Target, a bacterial glycoside hydrolase family 57 N-terminal domain-containing protein: MGFIKIKLKKRKDIVKFNFLYSLHQHLGWPRSDKYNPEQIYIYTTDDLFDINKKVLFRIKNWVSFDII

Starting design, an 82-residue minibinder: SLERAKRILIRAARTFVRDMRRYYSPESAEHVARAYERFQRSIRRASRSELRRVFARFAREAGRFIEDASDDILDAMLDALQ

A model of the two together, with the target as the first chain:
Amino acid sequence: MGFIKIKLKKRKDIVKFNFLYSLHQHLGWPRSDKYNPEQIYIYTTDDLFDINKKVLFRIKNWVSFDII
Amino acid sequence: SLERAKRILIRAARTFVRDMRRYYSPESAEHVARAYERFQRSIRRASRSELRRVFARFAREAGRFIEDASDDILDAMLDALQ
């Protein structure tokens, strides 16, 4: 169990990111920070990290964010 | 399976409505909620071949800024469920 942390370039993209990631809802749990909601922690299991990275790189075509 | 894909799409659409209420305005959320109701009726009786069209209509009606992205990410999701 671990997490992938991302930081959205635009706070407005929270809705768009959550929607697009939810199409792969079996891969993890995205949780926004309460005070900095553009910072999202995606909690997942170790065996799903590579799949999550692939999904995130596909979403990067539509939403600007950094993987930290 | 077809029913699992439908549940995923319904949950994603419902999450979008909820987030629109949280992060945008009640007016925007109301508009999206109406699109969601139409989508929910259509998706329940949709065949696998109709899923893309039904979901794309929701994405277009709900918020055009997600339309192209939804199509791309939907394809990836459907491929993964095979």

The site centred on a hydrophobic helical face of the target, formed by V15, F19, L20 and L23, with W62 nearby and polar residues such as K16, N18 and Q25 at its margins. Computation, not experiment, supplied every structure and binding outcome described here. Each round made two swaps in the parent sequence, the best binder up to that point.

## Round 1: F58L and F65Y

With F58L and F65Y, the binder was predicted to bind less readily, and both swaps were dropped. Binder F58 had rested against target F19, and F65 against target K16. Leucine offers less surface and tyrosine adds a hydroxyl, but without a reliable pose neither could be blamed.

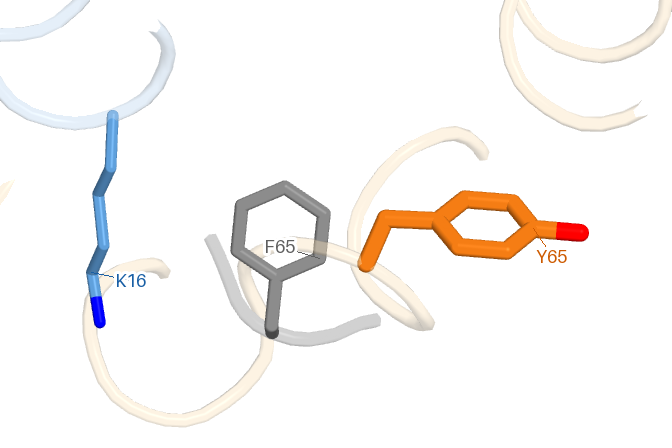
F65Y beside target K16, overlaid on the parent pose, with the old side chain gray, the new one orange and the target blue. Each close-up shows one of several predicted models, with close polar atoms joined by dashes; some don't hold up in repeat predictions, and the text doesn't count them.

## Round 2: R11M and I66V

The R11M and I66V swaps compromised predicted affinity and were discarded. Methionine cannot reproduce the hydrogen bond from binder R11 to target Q25, and valine shortens a loop side chain that had lain against target K16 and F19. Either might have mattered, although the variant's placement was uncertain.

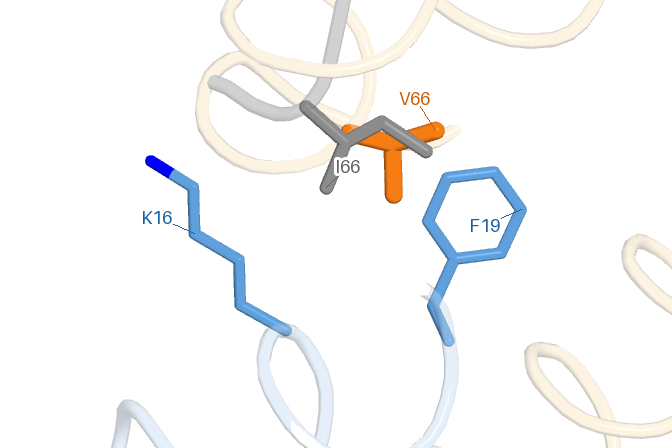
I66V with target K16 and F19.

## Round 3: Y23L and F55H

After Y23L and F55H, the binder showed a loss in computed affinity, so the parent sequence stood. Binder Y23 had covered target I14 and V15, while F55 in helix 3 met target F19 and L23. A polar histidine plausibly suited that greasy patch less well, but no dependable pose emerged.

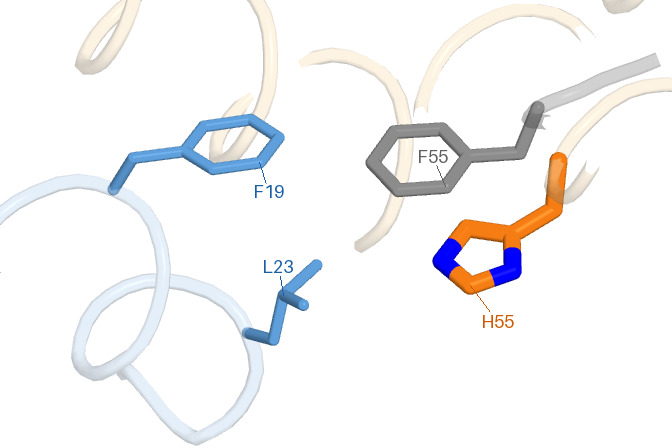
F55H overlaid on the parent pose, with target F19 and L23.

## Round 4: F16L and D75I

Grafting F16L and D75I onto the parent sequence greatly improved its modelled grip, and both were carried forward. In helix 1, the smaller L16 kept the contacts with target V15 and F19. Position 75 in helix 4 had no stable target contact before or after.

The pose shifted, bringing binder T15 against target N18 and binder D68 into a salt bridge with target K10, while hydrogen bonds to target Q25, K12 and K16 were lost. Leucine may have let the helix settle differently, or removing an acid may have helped helix 4; the pairing left this unresolved.

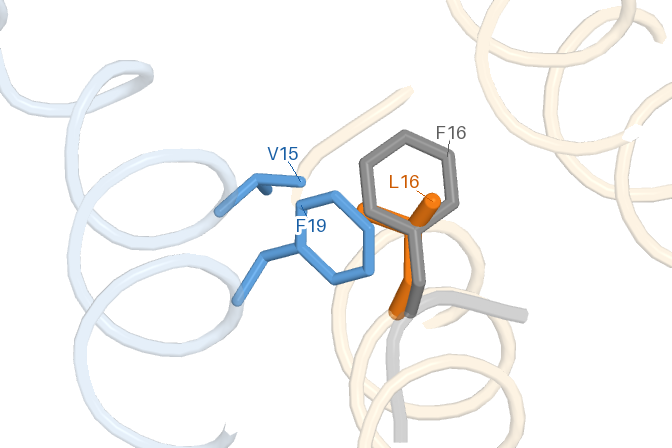
F16L with target V15 and F19.

## Round 5: R11N and D68P

For predicted binding, R11N and D68P were very harmful, and neither was kept. In the parent sequence, R11 had hydrogen-bonded to the backbone of target S22 and H24, while D68 engaged target K10 by charge and K16 through its backbone. Asparagine has less reach, and proline lacks both the charge and an amide hydrogen. These were plausible causes, though the variant could not be placed reliably.

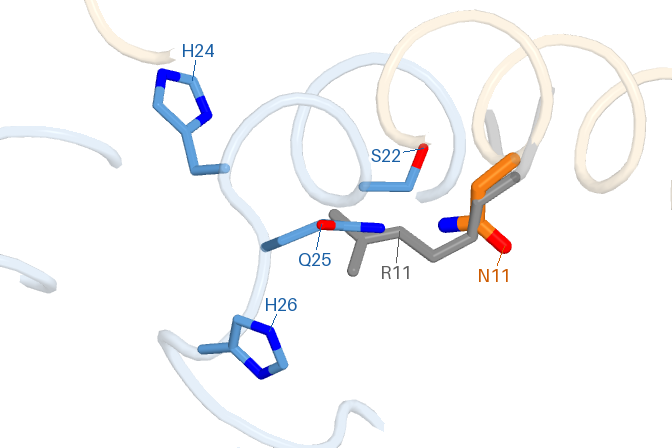
R11N with target S22, H24, Q25 and H26.

## Round 6: F55Y and D72W

Carrying F55Y and D72W, the binder was expected to bind far less readily and was set aside. Binder D72 had only grazed target W62, whereas W72 spread across target K16, F19, L20 and W62. However, binder position 55 lost its hold on target F19 and L23, and the salt bridge to target K10 disappeared. The added packing apparently did not repay these losses.

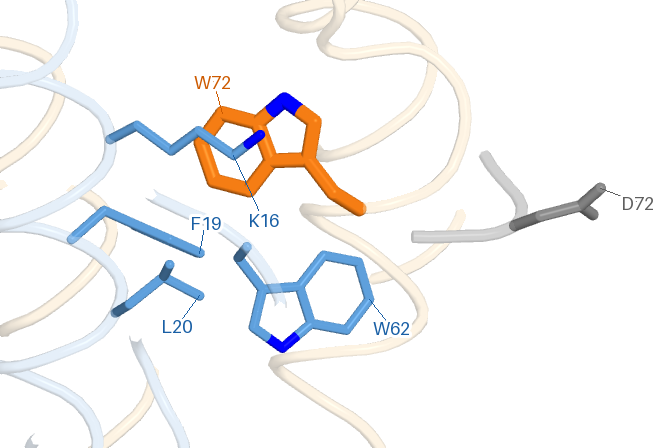
D72W with target K16, F19, L20 and W62, the parent binder overlaid on the new pose.

## Round 7: A12D and D72E

The A12D and D72E swaps severely compromised modelled affinity and were not retained. Binder A12 had nestled against target F19 and L23, where burying a carboxylate would probably be costly. D72E looked milder, lengthening an acid at the edge of target W62, but it was not tested alone and the pose was unresolved.

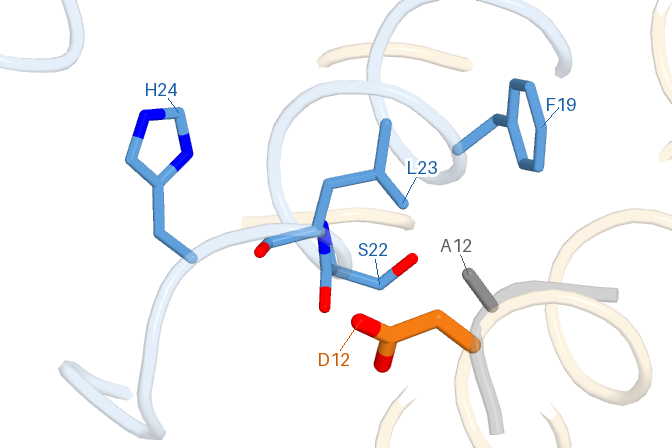
A12D overlaid on the parent pose, with target F19, S22, L23 and H24.

## Round 8: L16R and A80R

After L16R and A80R, predicted affinity fell far below that of the parent sequence, which stayed in place. Binder L16 had sat on target V15 and F19, and A80 had brushed target H24 and R58. No trustworthy pose resulted, but charge on the hydrophobic face and repulsion from target R58 were both possible explanations.

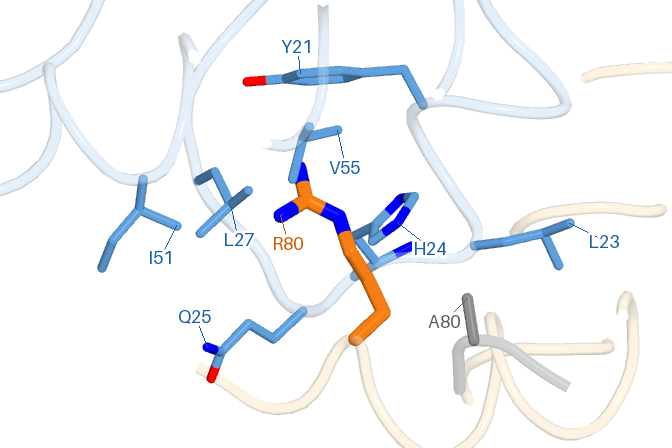
A80R overlaid on the parent pose, with target residues including L23, H24 and V55.

## Round 9: A5K and A76N

Adding A5K and A76N improved the binder's computed grip, and the variant became the parent sequence. Binder position 5 made no lasting target contact in either form, and N76 lay against target W62 as alanine had. The contacts did not explain the gain.

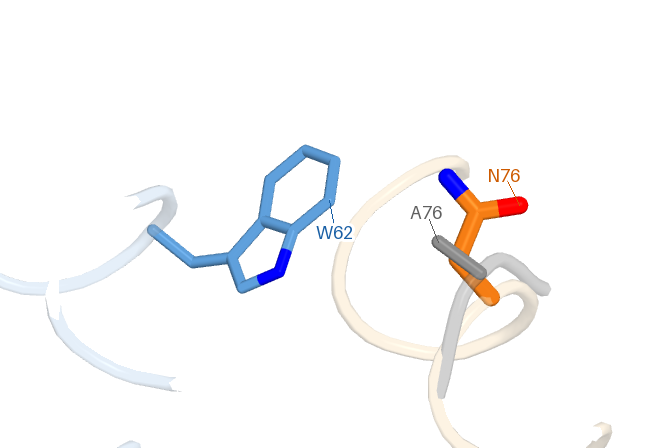
A76N with target W62.

## Round 10: E67D and Q82N

For modelled binding, E67D and Q82N were strongly detrimental and were dropped. Binder E67 had formed a salt bridge with target K10, whereas the shorter D67 paired with target K16, and neighbouring binder D68 lost its links to both lysines. Binder position 82 had no steady contact either way, so the rearranged loop seemed the likelier cause.

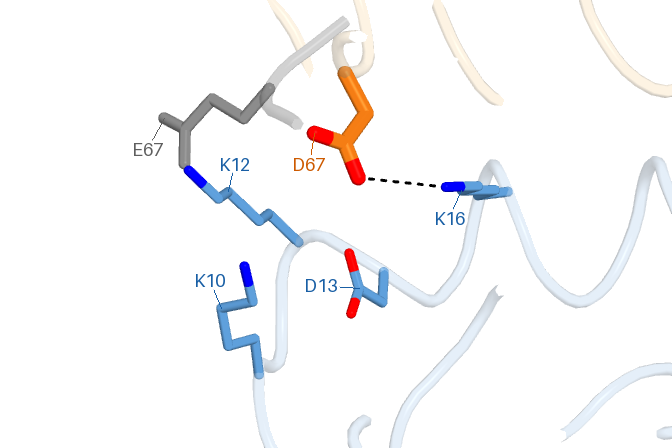
E67D with target K10, K12, D13 and K16.

## Round 11: A13V and L16M

With A13V and L16M, the binder was predicted to bind more readily, and both entered the parent sequence. Binder V13, like alanine, only skimmed target F19, while M16 retained target V15 and F19. Binder D19 now reached target I14 and binder Y24 regained its hydrogen bond to the backbone of target K12, although some packing elsewhere was lost. Flexible methionine may have fitted the patch better, but valine's share was unknown.

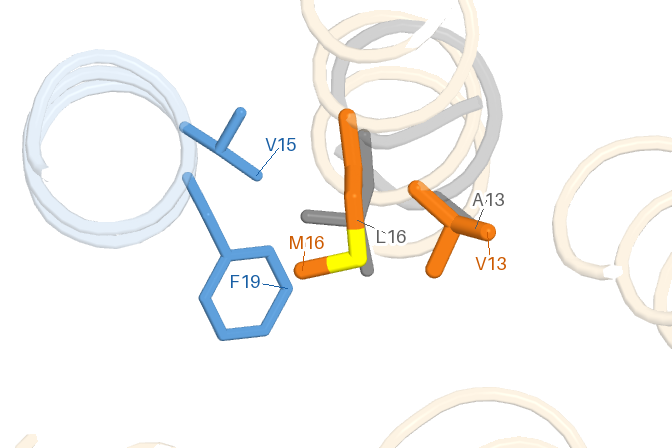
L16M and A13V with target V15 and F19.

## Round 12: T15I and A80V

The T15I and A80V swaps left predicted affinity about the same and were not adopted. Binder I15 stayed on target N18, and V80 packed against target L23, H24 and W62, where alanine had made little contact. Binder R11 lost its hydrogen bonds to the target backbone, which may have cancelled any benefit.

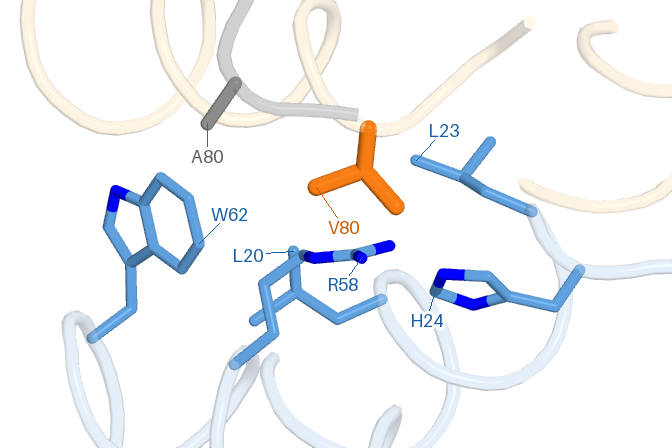
A80V with target L20, L23, H24, R58 and W62, the parent binder overlaid on the new pose.

## Round 13: L2I and E67D

After L2I and E67D, computed affinity was roughly level with the parent sequence, which was retained. Binder position 2 stayed out of the interface, and D67 only grazed target K12 and K16. Unlike in round 10, E67 had no salt bridge to lose and D68 kept its own, perhaps explaining why the same swap was now tolerated.

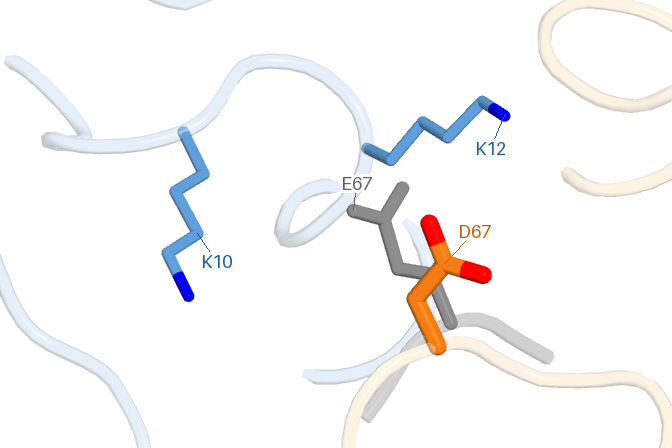
E67D with target K10 and K12.

## Round 14: Y24R and D68G

Grafting Y24R and D68G onto the parent sequence greatly loosened its predicted grip, and both were discarded. Binder Y24 had packed against target K12 and V15 and bonded to the K12 backbone, whereas arginine scarcely met either residue. Binder G68 gave up the links to target K10 and K16. Both swaps made the binder more positive near target lysines, which probably compounded the lost contacts.

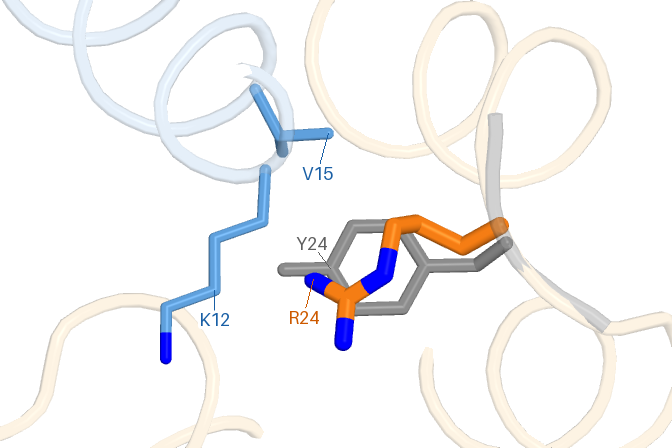
Y24R with target K12 and V15.

## Round 15: T15I and I75E

For computed binding, T15I and I75E were very damaging, and the parent sequence stood. Binder I15 only brushed target N18 and S22, while E75, like isoleucine, had no stable target contact. Because T15I had been tolerated in round 12, albeit with another partner, suspicion fell on the acid.

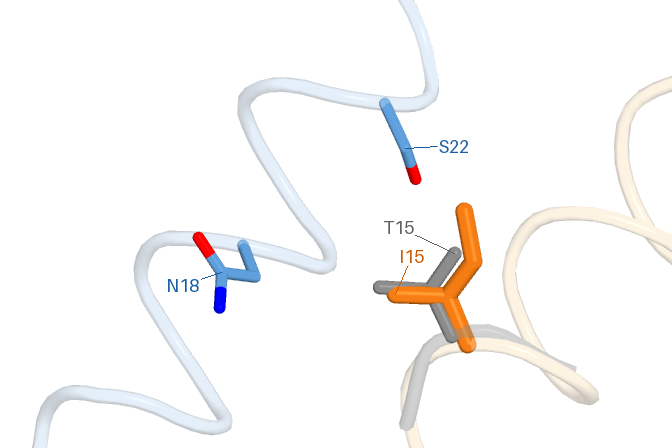
T15I with target N18 and S22.

## Round 16: E67D and I75E

Bearing E67D and I75E, the binder was expected to bind far less readily and was rejected. Binder position 67 lost touch with target K12, and binder D68 lost its salt bridge to target K10. This parent sequence had tolerated E67D in round 13, so I75E was again implicated. With no direct contact, it may have acted by adding charge to the already acidic helix 4.

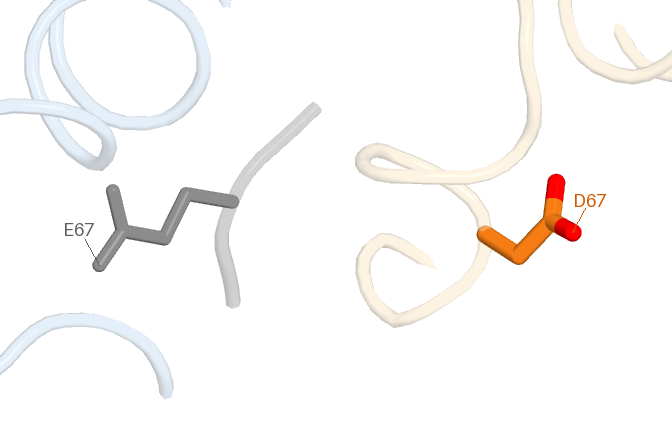
E67D, with the parent binder overlaid on the new pose.

## The final design and the target's preferences

The best design came from round 11 and carried A5K, A13V, F16M, D75I and A76N relative to the start. Its predicted binding was far better, and its interface was modelled with confidence.

Final sequence: SLERKKRILIRAVRTMVRDMRRYYSPESAEHVARAYERFQRSIRRASRSELRRVFARFAREAGRFIEDASDDILINMLDALQ

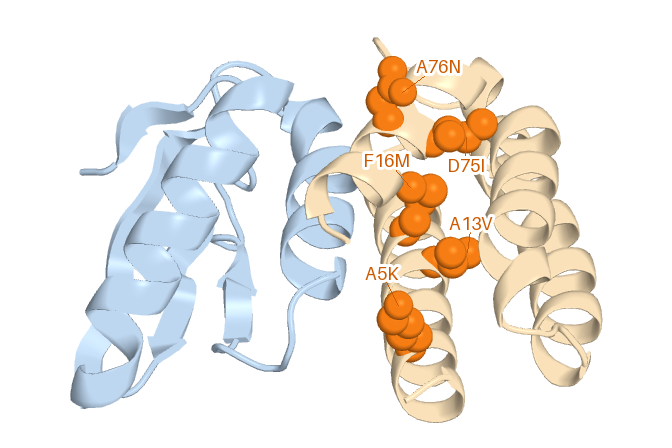
The final complex, with the target pale blue, the binder pale orange and side chains changed from the start shown as orange spheres.

The predictions favored a hydrophobic cover for the target's helical face: a small A12 against target F19 and L23, methionine or leucine at binder position 16 against target V15 and F19, and binder F55 beside target F19. In the final model, binder M77, L78 and L81 extended this cover over target L20, L23 and W62, although they were never varied.

At the margins, the favored designs kept a long hydrogen-bond donor at binder position 11 for the backbone of target S22 and H24, tyrosines at 23 and 24 near target I14 and K12, and an acid at 68 for target K10.

The predictions disfavored charge at binder positions 12 and 16, more polar rings at 55, loss of D68 and an acid at 75, despite that position's lack of steady contact. Extra bulk at 72 or 80 brought no net gain when established contacts were lost. Because the swaps came in pairs, each preference at a single position remained an inference.